# Editing a minibinder against a nucleoside diphosphate kinase regulator

The target is a nucleoside diphosphate kinase regulator from Erythrobacteraceae.

Target sequence: MSNADQSRPAIHLLDSEADRIADLAYMSKAKAPQAAARLIEEIDRAQIHTSDSLPDDVVTMLSEVDFIDENSGTSRSVTLVWPSEANIDEGRLSILSLVGSGLIGMQQGSSIEWPDRSDTPHILRIEKVSQPARPATEGDNSL

Starting binder sequence: SNFMDYTLEEAVEMAKYYIEKLENGEKVDKKEAKIAKKIVREKAMYSGDEDLEKLYQKLKKLA

A model of the two together, with the target as the first chain:
Amino acid sequence: MSNADQSRPAIHLLDSEADRIADLAYMSKAKAPQAAARLIEEIDRAQIHTSDSLPDDVVTMLSEVDFIDENSGTSRSVTLVWPSEANIDEGRLSILSLVGSGLIGMQQGSSIEWPDRSDTPHILRIEKVSQPARPATEGDNSL
Amino acid sequence: SNFMDYTLEEAVEMAKYYIEKLENGEKVDKKEAKIAKKIVREKAMYSGDEDLEKLYQKLKKLA
Repeated sequence: MSNADQSRPAIHLLDSEADRIADLAYMSKAKAPQAAARLIEEIDRAQIHTSDSLPDDVVTMLSEVDFIDENSGTSRSVTLVWPSEANIDEGRLSILSLVGSGLIGMQQGSSIEWPDRSDTPHILRIEKVSQPARPATEGDNSL
Repeated sequence: SNFMDYTLEEAVEMAKYYIEKLENGEKVDKKEAKIAKKIVREKAMYSGDEDLEKLYQKLKKLA
């Protein structure tokens, strides 16, 4: 891989999620070494946001992500989840999967590449990010 | 070949089936093995399943 990986924009993480993602990555180095390595590298250089400062189109935990698989041209949809909630057969993609580790903190319109298979790199383009219903203080919007 | 047409368990069984045949020296249709390898590869990439990833690496060497 060229210098493109080192020149990638920093990912965007919610302050409420960043520590948990970091802890998960460090605890998973043996079981999911490639995903853990990617997460550790990206967390180290991430931009940390409050929920108010995070752009609405950034992939967070529980975001639904519509993307195009560039290798096949196929449109796909997944929800990014914590590993204990994973069920790829139902579209729930673990953050510790190779794909999930590349999606977290990426913005809509971004392209992501996994060079783990040198003869056929896997490339995805994010088409749409839909956020989950977030708990908000109900009184804030009633005024 | 669409990996979402198969469950994780089906992909695991698919990988084991082809690995066993190839290790036993049995003849396998090349097109069939290529499709299975692609399905197993993608399911492993998307699932994060450690066991399936190991099976994929083994299948990749055999097929």

All structures and changes in binding described here are computed predictions, not measurements.

## Step 1: E20N

The starting design, our first baseline, has no reliable placement on the target, so Glu20 in its first helix has no assignable contacts. With E20N, predicted binding is about the same. Removing the charge leaves the placement unresolved, and the edit is not kept.

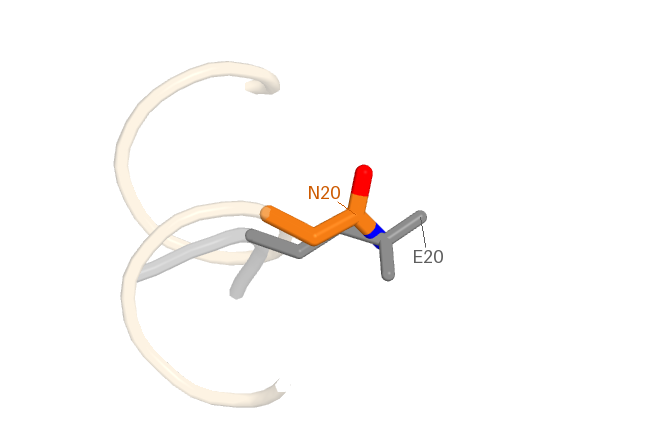
E20N, with the old side chain gray and the new one orange; target residues, blue in other close-ups, are too distant to draw. Each close-up shows one of several predicted models, with close polar atoms joined by dashes; some don't hold up in repeat predictions, and the text doesn't count them.

## Step 2: Y46G

Y46G removes the aromatic side chain of Tyr46 in the binder's second helix, whose partners are likewise undefined. The variant is predicted to bind more weakly. Its placement remains uncertain, though losing the ring or loosening the helix with glycine could be responsible.

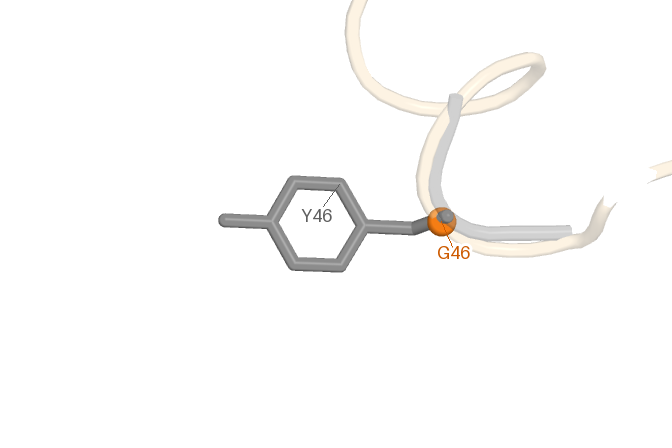
Y46G, with the old binder overlaid on the new pose and no target residue in range.

## Step 3: D51K

D51K reverses the charge of Asp51 in the binder's third helix, another residue without defined contacts. Predicted affinity increases, and this design becomes the baseline.

The binder now takes a definite position on the target, yet Lys51 makes no lasting contact with it. The benefit is probably indirect: lysine may improve the charge balance within the binder, or ease its approach to an aspartate-rich target surface.

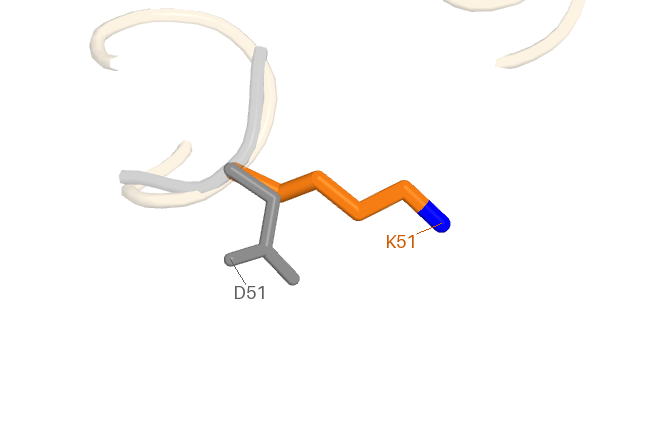
D51K, with no target residue near enough to draw.

## Step 4: Y46S

Y46S puts serine in place of binder Tyr46, which now nestles against target Phe67, Ile88, Leu93, Val99 and His122 and hydrogen-bonds to that histidine. Predicted binding is far weaker, and the complex loses its definition. Serine retains a hydroxyl but probably can neither cover this largely hydrophobic patch nor reach the histidine.

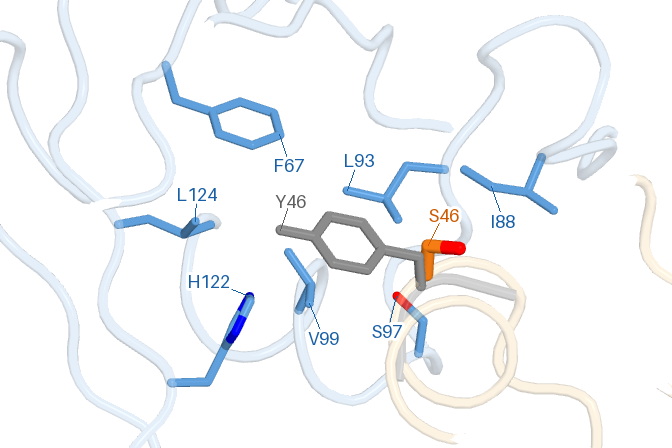
Y46S overlaid on the baseline pose, among target residues including Phe67, Ile88, Leu93, Val99 and His122.

## Step 5: K43E

Lys43, in the binder's second helix, forms a salt bridge with target Asp89, and K43E reverses its charge. The result is expected to be a much weaker binder. No reliable placement remains, plausibly because an attractive pair has become two repelling carboxylates.

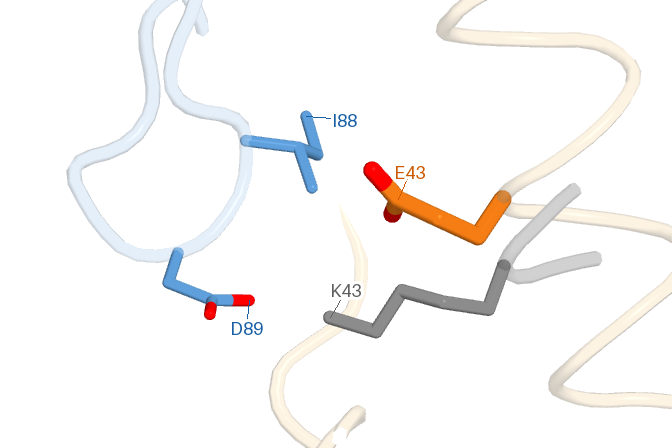
K43E overlaid on the baseline pose, beside target Ile88 and Asp89.

## Step 6: M45N

M45N alters Met45 in the same binder helix. This residue lies against target Leu98, Trp114 and His122, while its backbone hydrogen-bonds to the backbones of Leu98 and Val99. Predicted affinity decreases sharply, and the binding position becomes uncertain. Short, polar asparagine is probably a poor substitute for a long, flexible chain lying across greasy and aromatic surfaces.

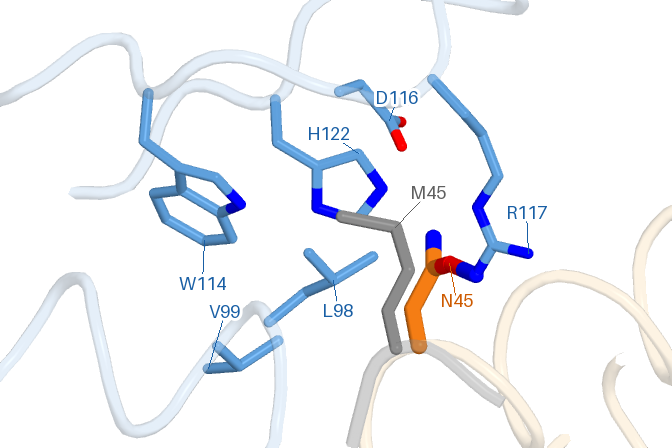
M45N near target residues including Leu98, Val99, Trp114 and His122.

## Step 7: L8F

L8F enlarges Leu8 in the binder's first helix, whose backbone hydrogen-bonds to target Asp89. The variant is far inferior by the score and cannot be placed reliably. Phenylalanine offers the same backbone, so the likelier trouble is a ring that disturbs the binder's own packing.

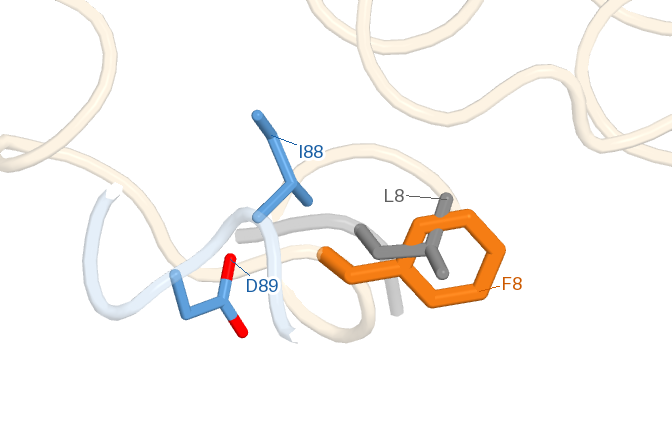
L8F beside target Ile88 and Asp89.

## Step 8: L8S

L8S makes binder Leu8 small and polar, next to its backbone bond with target Asp89. This design is predicted to bind more weakly.

Ser8 keeps that bond and adds a side-chain hydrogen bond to Asp89, while binder Met45 gains contact with target Val99. These gains do not explain the result. Leucine may provide internal support that is worth more than an extra polar contact.

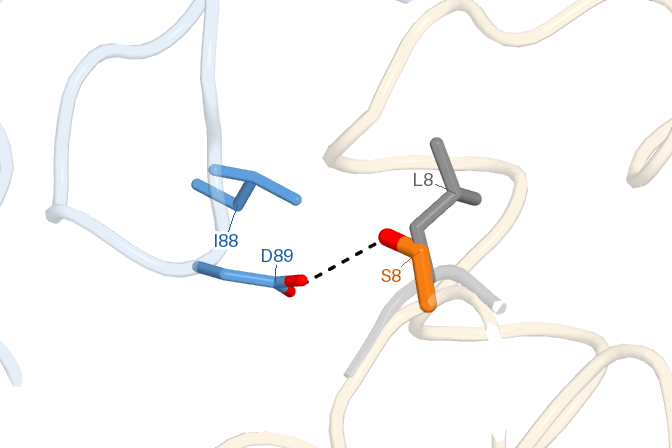
L8S with target Ile88 and Asp89.

## Step 9: S47Y

Ser47, in the binder's second helix, rests against target Ile88, and S47Y gives it a large ring. Predicted binding is much weaker. The variant has no clear docking position, suggesting too little room here for tyrosine.

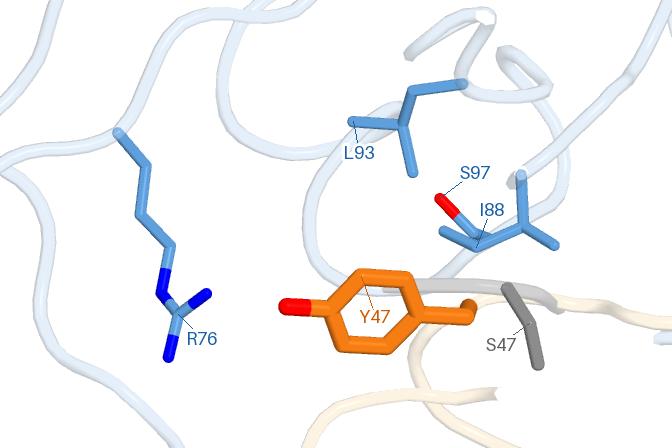
S47Y among target Arg76, Ile88, Leu93 and Ser97.

## Step 10: T7Y

T7Y replaces Thr7, a binder loop residue touching target Asp89. Predicted affinity decreases greatly, leaving no dependable model of the complex. The ring may crowd the target loop, or threonine may be needed to cap the start of the binder's first helix.

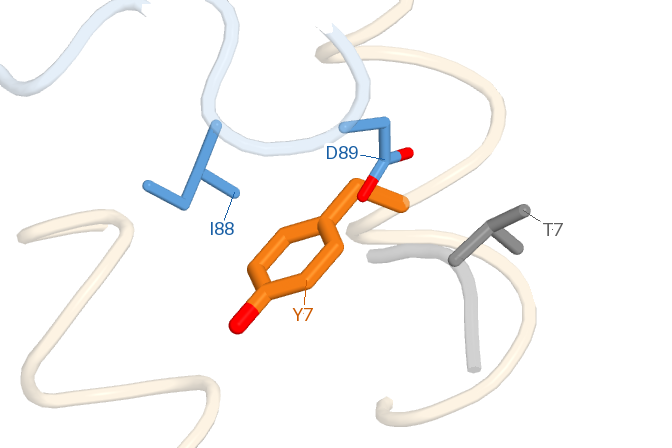
T7Y overlaid on the baseline pose, near target Ile88 and Asp89.

## Step 11: F3I

F3I changes Phe3, a binder loop residue lying against target Arg76. The variant is expected to be a weaker binder. Ile3 still touches Arg76, but binder Tyr46 loses both its packing and its hydrogen bond with target His122. A flat ring may suit arginine better and so help orient the whole binder.

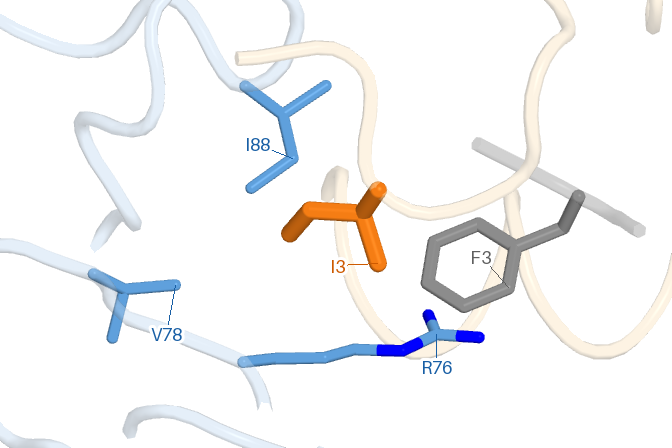
F3I, with the old binder overlaid on the new pose, near target Arg76, Val78 and Ile88.

## Step 12: Y46H

Y46H puts a different ring at binder Tyr46, which covers the target patch around Phe67 and Leu93 and bonds to His122. The design is predicted to bind far more weakly, and its placement is unresolved. Aromaticity alone seems insufficient, as histidine is smaller and more polar than tyrosine.

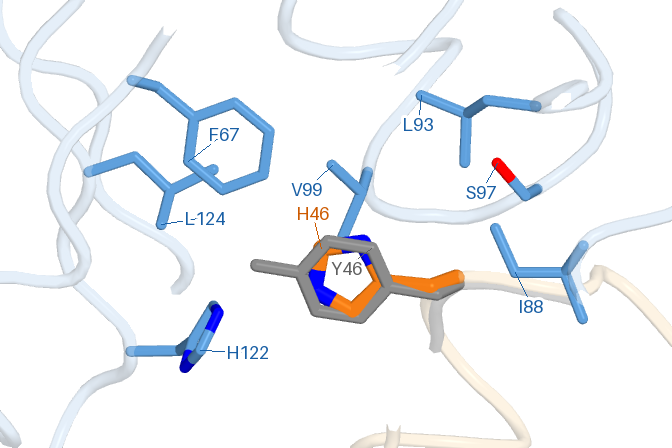
Y46H overlaid on the baseline pose, among target residues including Phe67, Ile88, Leu93, Val99 and His122.

## Step 13: N2D

Binder loop residue Asn2 only grazes target Arg76, and N2D gives it a negative charge. Predicted binding is stronger, so N2D joins D51K in the baseline.

Asp2 forms a salt bridge with Arg76. Because aspartate is nearly the same shape as asparagine, it probably adds attraction without requiring the loop to rearrange.

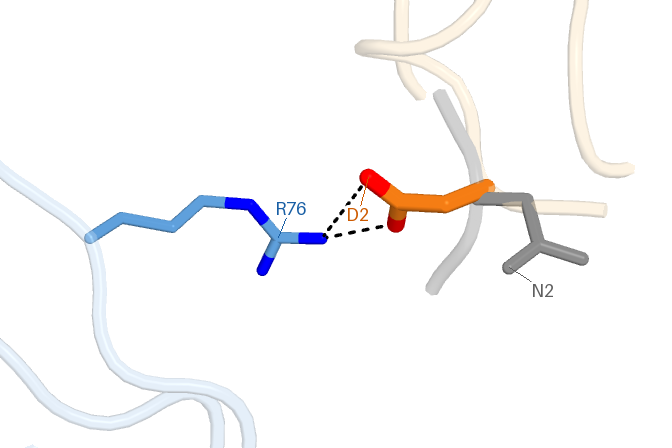
N2D beside target Arg76.

## Step 14: I35E

I35E introduces a charge at Ile35, which sits in the binder's second helix without consistently touching the target. Predicted affinity increases greatly, and the edit enters the baseline.

Glu35 has no stable target partner either. Elsewhere, binder Lys37 gains a salt bridge with target Asp119, binder Glu42 meets target His122, and binder Tyr56 hydrogen-bonds to target Asp116. Binder Thr7 loses its contact with target Asp89. Glutamate may suit the helix surface better, shifting the binder toward the target's acidic loop around Asp116.

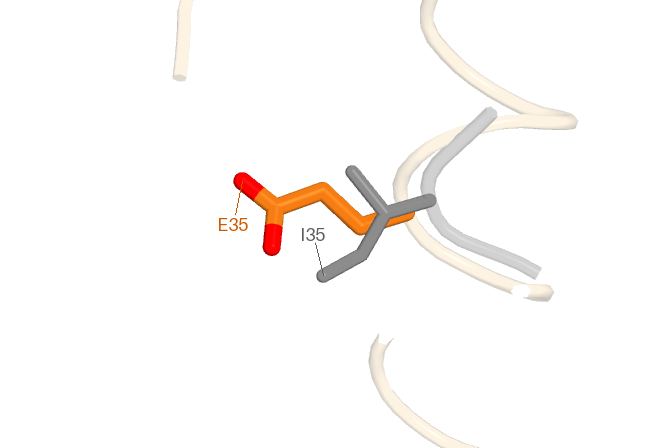
I35E, with no target residue close enough to show.

## Step 15: M45L

M45L swaps one hydrophobic residue for another at binder Met45, which contacts target Leu98, Val99, Trp114 and His122 and retains its backbone bonds. By the score, the variant is far inferior, and it has no trustworthy placement. Taken with M45N, this suggests that methionine's length and unbranched shape matter beyond its hydrophobicity.

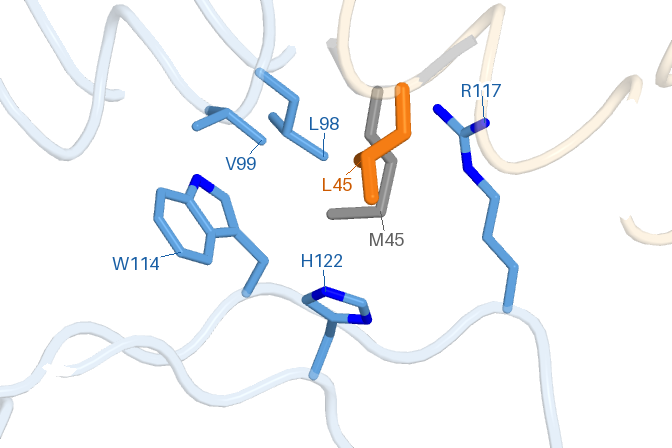
M45L near target Leu98, Val99, Trp114, Arg117 and His122.

## Step 16: L8H

L8H places a polar ring at binder Leu8, still bonded through its backbone to target Asp89. Predicted affinity decreases. His8 preserves that bond, but binder Lys37 and Tyr56 lose their links to target Asp119. Altered packing inside the binder may carry the disturbance across the interface.

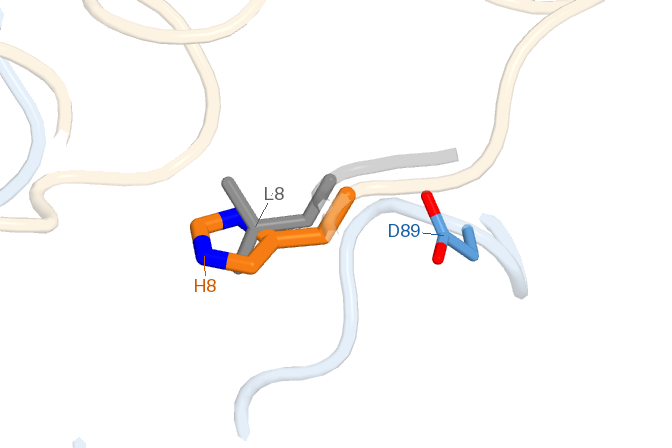
L8H beside target Asp89.

## Step 17: S47I

S47I sets a branched hydrophobic side chain where binder Ser47 meets target Ile88. The design is expected to be a far weaker binder, and no clear complex emerges. Pairing isoleucines looks attractive, but, as with tyrosine, the added bulk probably does not fit.

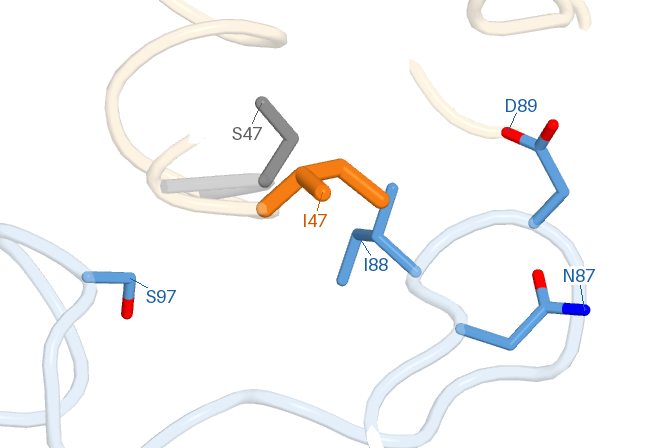
S47I overlaid on the baseline pose, near target Asn87, Ile88, Asp89 and Ser97.

## Step 18: L8A

L8A trims binder Leu8, the backbone partner of target Asp89, to a methyl side chain. Predicted binding is far weaker. Ala8 makes no persistent target contact, and binder Tyr46 loses its packing and hydrogen bond with target His122. Since rings and small residues both fall short here, leucine's particular shape probably holds the binder's helices in register.

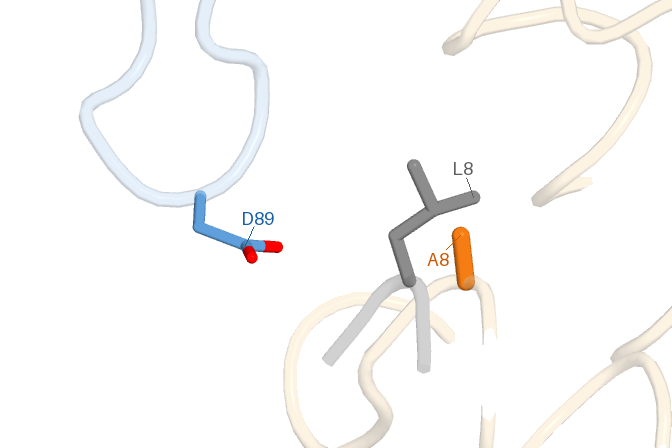
L8A with target Asp89.

## The final design

The best design carries N2D, I35E and D51K. It is predicted to bind far more tightly than the start, through a confidently modelled interface.

Final binder sequence: SDFMDYTLEEAVEMAKYYIEKLENGEKVDKKEAKEAKKIVREKAMYSGDEKLEKLYQKLKKLA

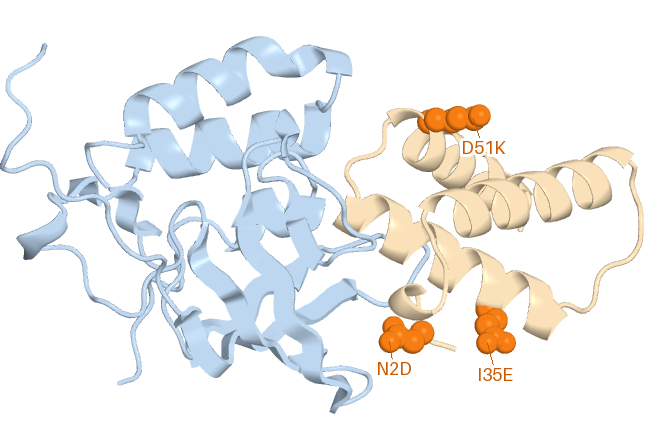
The final complex, with the target pale blue, the binder pale orange and side chains that differ from the start as orange spheres.

## What this target wants from a binder

The predictions favor a helix presenting tyrosine at binder position 46 to the target patch of Phe67, Ile88, Leu93, Val99 and His122, and methionine at 45 to target Leu98 and Trp114. They also favor a small serine at binder position 47, with Phe3, Thr7 and Leu8 retained near the N-terminus.

Around this center, they favor complementary charges. Binder Asp2 pairs with target Arg76, binder Lys43 with target Asp89, binder Lys37 with target Asp119, and binder Arg41 and Lys60 with target Asp116. Binder Tyr56 adds hydrogen bonds to target Asp116 and Asp119, and binder Glu53 to target Gln34. The binder's Glu35 and Lys51 appear to help indirectly, so positions outside the interface deserve attention too.

The predictions argue against shrinking binder Tyr46, adding bulk at 7 or 47, placing an acid at 43, or assuming that another hydrophobic residue can stand in for Phe3, Leu8 or Met45.